# Side chain by side chain: a minibinder for a BolA family protein

The target is a BolA family protein with this sequence: MNLAAAIHQRLAALAPESIELLDESGQHVGHAGAASGGSHFSLVIVSAQFAGLGTLARHRKVYELLGPLMQHDIHALAIRALTPDEL

The starting design is an 86-residue minibinder: ESLNDLLEEVAIYKMKNGNVRFVFRLKDGGKLVFEFEKKNGEVVPNPETFKKAYRTYKKLFEEYEDEMKELIEFLKETAEFIMKNQ

Modelled complex:
Amino acid sequence: MNLAAAIHQRLAALAPESIELLDESGQHVGHAGAASGGSHFSLVIVSAQFAGLGTLARHRKVYELLGPLMQHDIHALAIRALTPDEL
Amino acid sequence: ESLNDLLEEVAIYKMKNGNVRFVFRLKDGGKLVFEFEKKNGEVVPNPETFKKAYRTYKKLFEEYEDEMKELIEFLKETAEFIMKNQ
């Protein structure tokens, strides 16, 4: 029911050491012409499972885990995907 | 050494006109922007954002040509997924 909780639940498969998820829906983020009124999130996720993966592969794992949330519920998503060693 | 080493953050925006825009923050502070649109049921690059990206980051595209092609293919696939019900 809560979108932030659903995001957390789906990302649990990465066994993250930390997740920082900020709901920015009430702020003007992104570029001119971005749709308003949708759910906007900023995500910082730290997982050892990103080791050996480049930035794109890490982001694809996140997108795949979020699945239909990316299609239907999340309107904007900014991602920093890090290994513990990269903090 | 790879293109992935230069990228720090990816932001995805669903635009009011239905387009999907990807904004990459580069580690040196620059921005690389790719937007996709749907034409006749097909997800295709938005010409203005791709022209600007090529013009602004010409050396990057030349040095990382194959990786840039791979990146753009991944972005297209992601945009297709996001736009599937549009």
């Amino acid at each position: 029911m809560n979108l932030a909780a659903a995001i957390h639940q789906r990302l649990a498969a990465l066994a993250p050491e930390s997740i920082e998820l900020l709901d920015e829906s009430g702020q003007h983020v992104g570029h001119a012409g971005a749709a308003s009124g949708g759910s906007h999130f900023s995500l910082v996720i730290v997982s050892a499972q990103f080791a050996g993966l480049g930035t794109l592969a890490r982001h694809r794992k996140v997108y795949e885990l979020l699945g239909p949330l990316m299609q239907h519920d999340i309107h904007a998503l900014a991602i920093r995907a890090l290994t513990p060693d990269e903090l | 050494e790879s293109l992935n080493d230069l990228l720090e953050e990816v932001a995805i925006y669903k635009m009011k006109n239905g387009n999907v825009r990807f904004v990459f923050r580069l580690k040196d502070g620059g921005k690389l922007v790719f937007e996709f649109e749907k034409k006749n049921g097909e997800v295709v690059p938005n010409p203005e954002t791709f022209k600007k990206a090529y013009r602004t980051y010409k050396k990057l595209f030349e040095e990382y040509e194959d990786e840039m092609k791979e990146l753009i293919e991944f972005l297209k696939e992601t945009a297709e997924f996001i736009m599937k019900n549009q």

Every structure and outcome described here comes from computational prediction, and none from measurement.

## The binder's third helix and the ends of its first strand

The first step changes the binder's leucine 71 to valine, and predicted affinity rises. This position lies in the third helix, where both the old and the new side chain rest against the target's Leu56. Valine is shorter and may fit more comfortably beside that leucine, though the contacts alone do not explain the gain. The Val71 design becomes the running best, the base for further replacements.

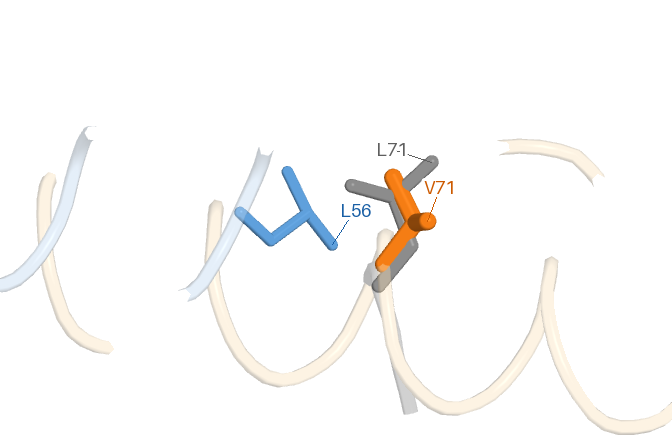
Leucine 71 to valine beside the target's Leu56, with the old side chain in gray, the new one in orange and the target in blue. Each close-up shows one of several predicted models, with close polar atoms joined by dashes; the text counts only contacts that most of the models share.

Next, lysine 16 to arginine is paired with phenylalanine 81 to leucine, a combination predicted to destabilize the complex. In the loop after the binder's first strand, Arg16 keeps a backbone hydrogen bond with the target's Gly33 but loses lysine's contact with Ala34 and Ala35. In the third helix, Leu81 keeps its backbone bond to the target's Gln71 but gives up the ring's packing against Gly67 and Gln71. Either loss could be responsible, and neither replacement is kept.

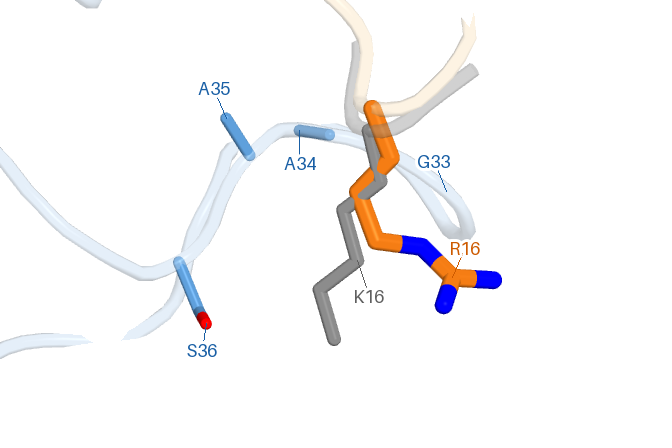
Lysine 16 to arginine, with the target's Gly33, Ala34, Ala35 and Ser36.

Changing tyrosine 13 to threonine, in the first strand, leaves predicted affinity about level. Threonine still meets the target's Ala76 but no longer reaches His31, and the binder's Lys14 and Lys16 lose contacts with the target's Ala35 and Ala34, respectively. That stretch of the target seems to contribute little. The running best retains Tyr13.

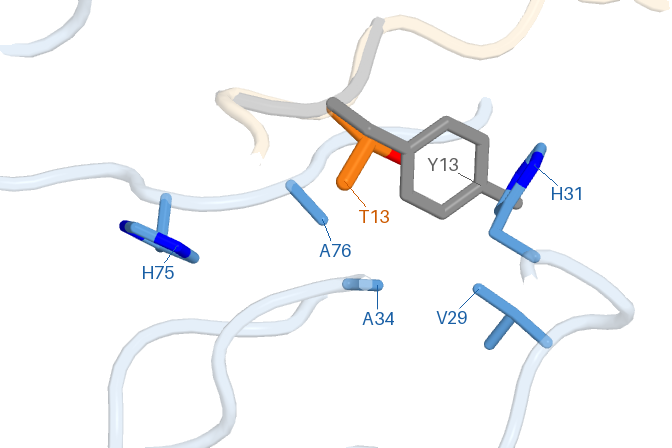
Tyrosine 13 to threonine, near the target's His31, Ala34 and Ala76.

With leucine 7 to isoleucine and methionine 15 to glutamate together, predicted affinity rises. Ile7, in the loop before the first strand, lies against the target's Thr55 as leucine does. At the strand's far end, Glu15 has no lasting partner where methionine touches the target's Gly33 and Ala34, and neighboring binder residues also lose contacts with His31, Gly33 and Ala35. Meanwhile, the binder's Ile82 gains contact with the target's Met70. This hydrophobic pairing may outweigh the losses, but neither replacement can be credited alone. Both carry forward.

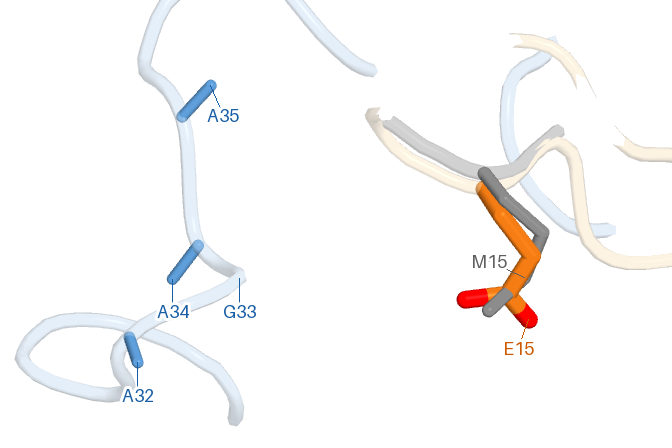
Methionine 15 to glutamate, alongside the target's Ala32, Gly33, Ala34 and Ala35.

## The paired strands and their polar surroundings

Alanine 11 to leucine is predicted to destabilize the complex severely. Ala11 faces the target's Ala78, in the stretch where the binder's first strand pairs with a target strand. Leucine reaches the target's Ala76 and Leu77 as well, but the binder's Asn4 loses its hydrogen bonds to the target's Thr55. The extra bulk plausibly shifts the way the binder sits, so more contact need not mean a better fit. Ala11 stays.

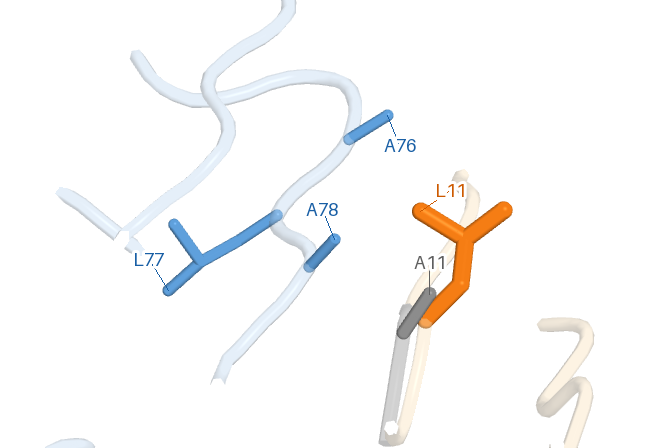
Alanine 11 to leucine, opposite the target's Ala76, Leu77 and Ala78.

The following step combines glutamate 9 to glycine with glutamate 77 to asparagine, and predicted affinity falls sharply. Glu9 lies across the target's Ala78 and Arg80, whereas glycine only grazes His59 and Ile79. Glycine's flexibility also makes it a poor strand former. In the third helix, neutral Asn77 loses the salt bridge to the target's Arg60. This step cannot apportion the damage, and the running best keeps both glutamates.

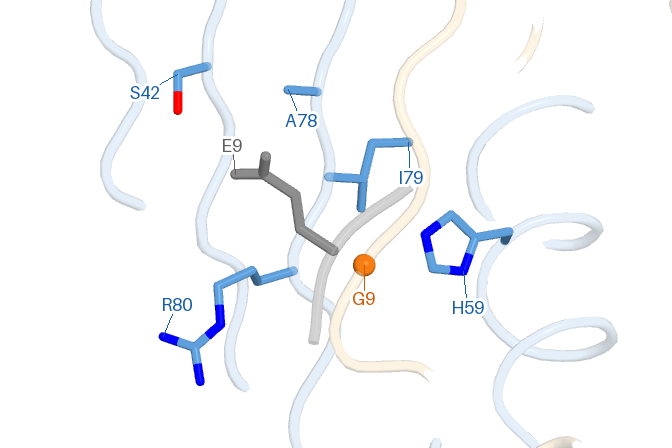
Glutamate 9 to glycine, with the target's His59, Ala78, Ile79 and Arg80.

Lysine 16 to glutamine makes little difference to predicted affinity. In the current running best, this loop position has no persistent contact with the target, and glutamine finds none either. Removing the charge therefore appears to cost nothing at the interface. Lys16 remains.

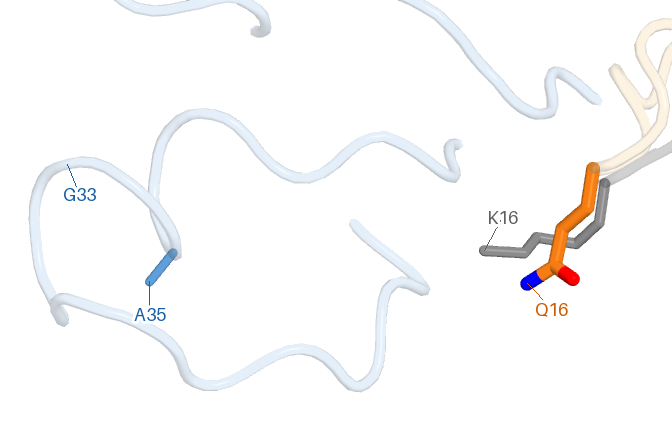
Lysine 16 to glutamine, shown with the target's Gly33 and Ala35.

When the replacement is lysine 84 to arginine, predicted affinity holds roughly steady. Both positively charged side chains merely brush the target's Gln71 from a loop near the binder's end. The hydrogen bonding between the binder's Asn4 and the target's Thr55 rearranges without evident consequence, and the running best is unchanged.

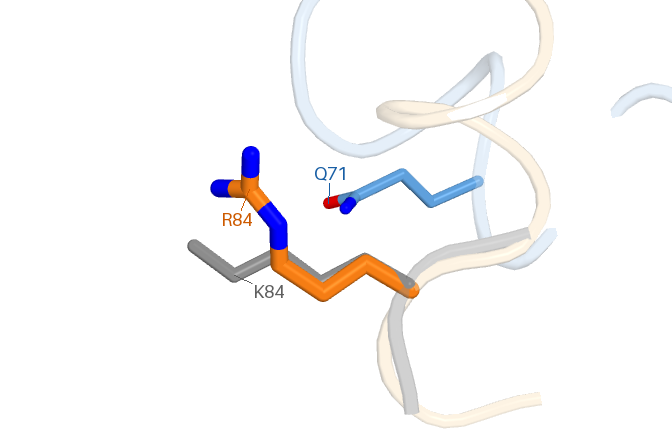
Lysine 84 to arginine, near the target's Gln71.

## Between the target's helix and strand

Valine 10 to tryptophan and alanine 11 to tyrosine, made together, are predicted to destabilize the complex greatly. Trp10 keeps valine's contact with the target's His59 and the backbone pairing with Ile79, and extends to Thr55 and Leu56. Tyr11 touches the target's Leu77 as well as Ala78. However, the binder's Asn4 loses contacts with the target's Gly54 and Thr55, and its Glu8 loses a salt bridge to the target's Arg80. Adjacent large rings probably crowd the interface. Both are dropped.

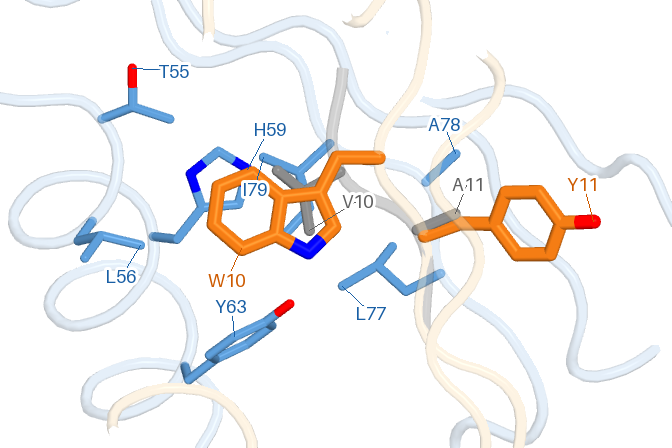
Valine 10 to tryptophan and alanine 11 to tyrosine, among the target's Thr55, Leu56, His59, Leu77, Ala78 and Ile79.

After phenylalanine 74 to leucine, predicted affinity falls steeply. From the binder's third helix, the Phe74 ring spans Leu56, His59, Arg60 and Tyr63 on a target helix. Leucine keeps Leu56 and Arg60 but misses the aromatic His59 and Tyr63. Being hydrophobic is apparently not enough here, and the reach and flat face of the ring seem to matter. The running best retains Phe74.

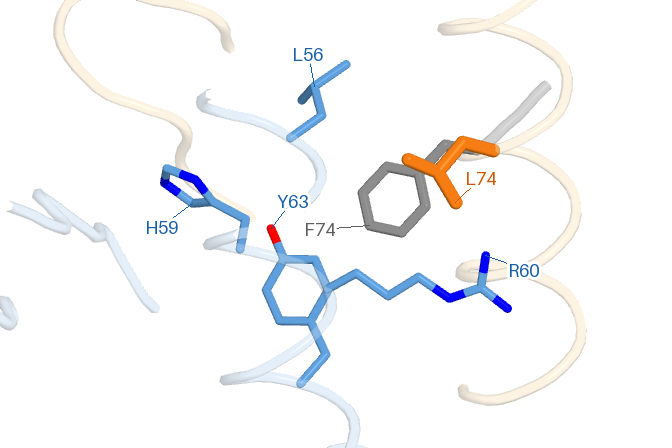
Phenylalanine 74 to leucine, facing the target's Leu56, His59, Arg60 and Tyr63.

Back on the first strand, valine 10 to methionine is predicted to destabilize the complex. Methionine preserves the contact with the target's His59 and the backbone pairing with Ile79, and it also reaches Tyr63. No lost contact explains the result. One possibility is that a long, flexible side chain supports the strand less well than valine, which branches at the beta carbon, right next to the backbone. Methionine is not kept.

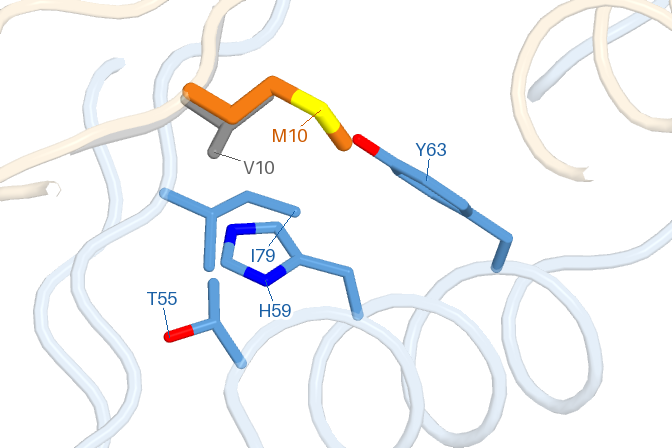
Valine 10 to methionine, with the target's Thr55, His59, Tyr63 and Ile79.

Glutamate 9 to tyrosine brings a large fall in predicted affinity. Tyrosine stays against the target's Arg80 but loses Ala78. It also removes a negative charge near that arginine, which may matter even though Glu9 forms no modelled salt bridge. The earlier glycine variant lacks the same charge and the same Ala78 contact, consistent with this reading. Glu9 stays.

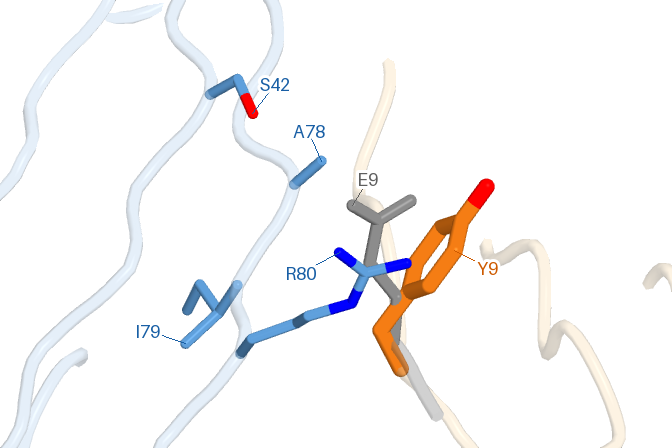
Glutamate 9 to tyrosine, near the target's Ser42, Ala78, Ile79 and Arg80.

Valine 10 to isoleucine is predicted to stabilize the complex. Its target partners are the same, His59 for packing and Ile79 for backbone pairing, while the binder's Asn4 now uses its backbone to bond with the target's Thr55. Isoleucine keeps valine's beta branch and adds a carbon, so it may fill the space more fully while still favoring a strand. Ile10 joins the running best.

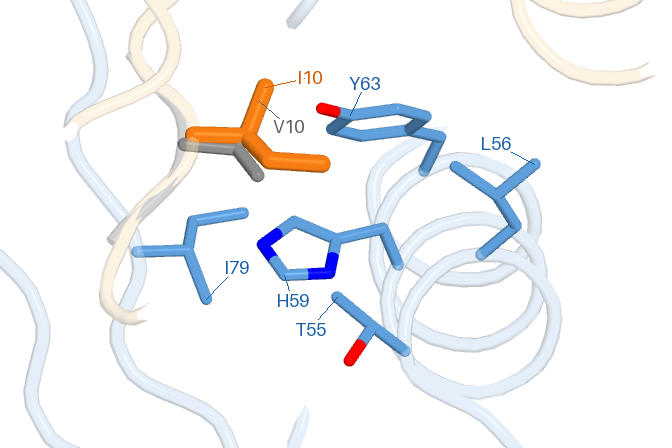
Valine 10 to isoleucine, with the target's Thr55, Leu56, His59, Tyr63 and Ile79.

## Across the target's face, from Thr55 to His75

The next step makes two replacements, glutamate 8 to aspartate and isoleucine 82 to arginine, and predicted affinity falls. On the first strand, Asp8 maintains the salt bridge to the target's Arg80. On the third helix, Arg82 still touches the target's Met70 and adds hydrogen bonds to the backbone of Met70 and Ile74, while the binder's Lys14 loses its bond to the target's Gln71 backbone. Arginine may compete with Lys14 for this region, or the shorter aspartate may bridge less comfortably. Neither carries forward.

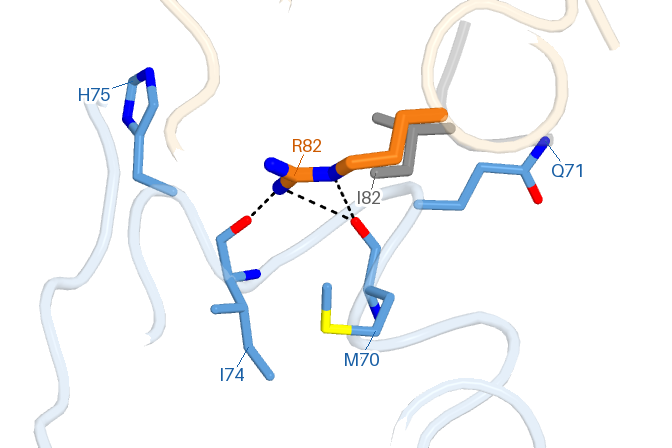
Isoleucine 82 to arginine, beside the target's Met70, Gln71, Ile74 and His75.

Asparagine 4 to glutamate comes with isoleucine 12 to phenylalanine, and predicted affinity rises. In the binder's opening loop, Glu4 keeps the contacts with the target's Gly54 and Thr55, and now touches Leu56 and bonds to its backbone. A negative side chain suits the exposed amide groups at the start of a helix. On the first strand, Phe12 retains the contact with the target's Tyr63 and the backbone pairing with Leu77, while its ring also settles against Met70, Ile74 and Leu77. The binder's Lys14 gains bonds to the target backbone at Met70 and Ile74 too. Either replacement could drive the gain, and both enter the running best.

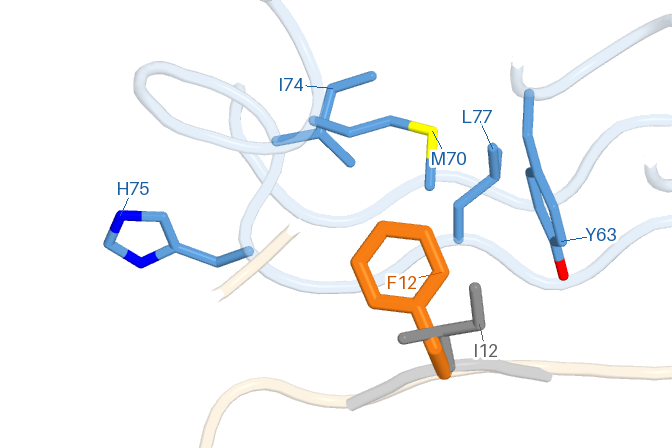
Isoleucine 12 to phenylalanine, among the target's Tyr63, Met70, Ile74, His75 and Leu77.

With isoleucine 10 to alanine, predicted affinity falls. Alanine still touches the target's His59 and pairs with Ile79, but no longer reaches Thr55. Farther away, the binder's Phe81 loses contact with the target's Met70. A lone methyl group probably underfills this site, and it lacks the beta branch. Ile10 remains.

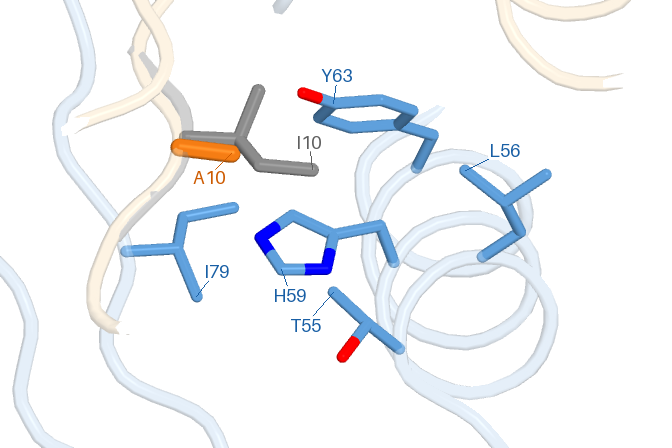
Isoleucine 10 to alanine, near the target's Thr55, Leu56, His59, Tyr63 and Ile79.

Combining isoleucine 10 to asparagine with lysine 14 to methionine is predicted to destabilize the complex strongly. Asn10 gains a hydrogen bond to the target's Tyr63 but loses Thr55, and it puts a polar group where hydrocarbon sat. Met14 preserves the packing and backbone pairing with the target's His75, yet has no ammonium group to bond with the backbone of Met70, Gln71 and Ile74. Both changes are plausible liabilities, and neither is kept.

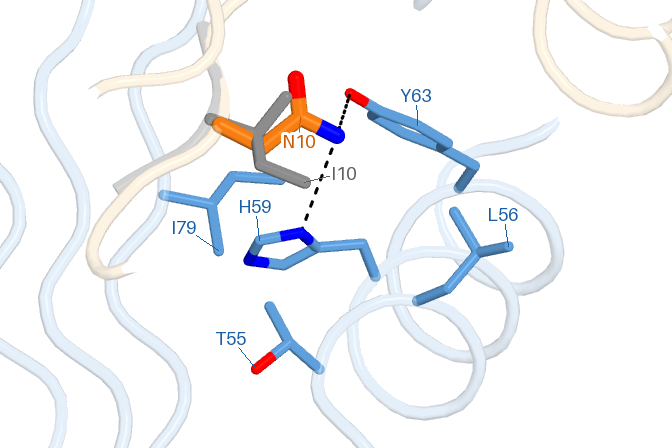
Isoleucine 10 to asparagine, with the target's Thr55, Leu56, His59, Tyr63 and Ile79.

Glutamate 77 to aspartate leaves predicted affinity essentially unchanged. The shorter side chain keeps its charge on the third helix but loses the salt bridge to the target's Arg60, so that bridge appears dispensable. This hints that Gly9 is the more costly partner in the earlier pairing with Asn77, although asparagine also removes the charge. The running best keeps Glu77.

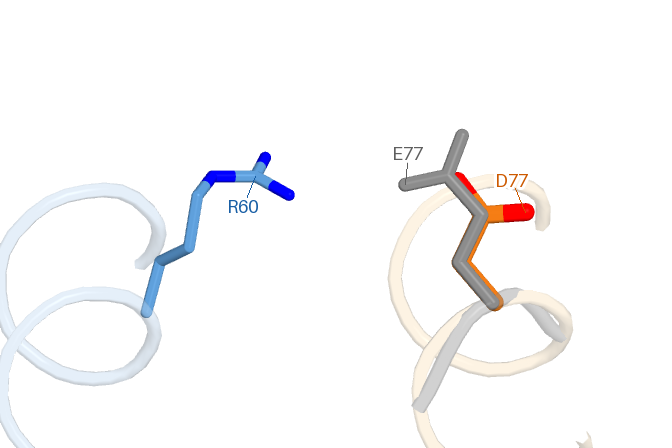
Glutamate 77 to aspartate, opposite the target's Arg60.

## The whole interface

The best design overall carries Glu4, Ile7, Ile10, Phe12, Glu15 and Val71, and its predicted affinity is far above that of the start, with a confidently modelled interface. Its sequence is: ESLEDLIEEIAFYKEKNGNVRFVFRLKDGGKLVFEFEKKNGEVVPNPETFKKAYRTYKKLFEEYEDEMKEVIEFLKETAEFIMKNQ

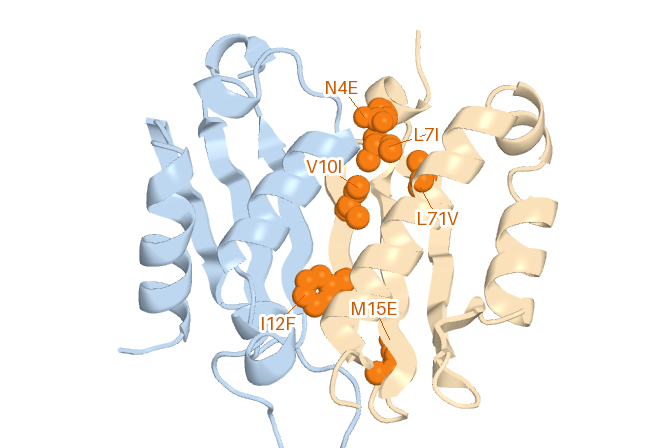
The final complex, with the target in pale blue, the binder in pale orange and side chains that differ from the start as orange spheres.

The predictions favor a binder strand that pairs with the target's backbone at His75, Leu77 and Ile79 and carries closely fitted side chains. Binder position 10 does best with a medium, beta-branched hydrophobic residue, isoleucine ahead of valine, and position 11 with a small alanine. Glutamates at 8 and 9 sit well beside the target's Arg80. The favored design also has a ring at 12 against the target's Tyr63 and Met70, a lysine at 14 bonding to target backbone carbonyls, and a glutamate at 4 capping the target's helix. The evidence for positions 4, 8, 12 and 14 comes only from paired replacements.

On the binder's third helix, the predictions favor phenylalanine at 74 across the target's His59 and Tyr63, a compact valine at 71 beside its Leu56 and, less certainly, phenylalanine at 81 and isoleucine at 82 near its Met70. Contacts with the target from His31 to Ala35 and the salt bridge to Arg60 appear optional. What the predictions advise against is bulk at binder position 11, tyrosine or probably glycine at 9, an undersized or long and flexible side chain at 10, and giving up the ring at 74.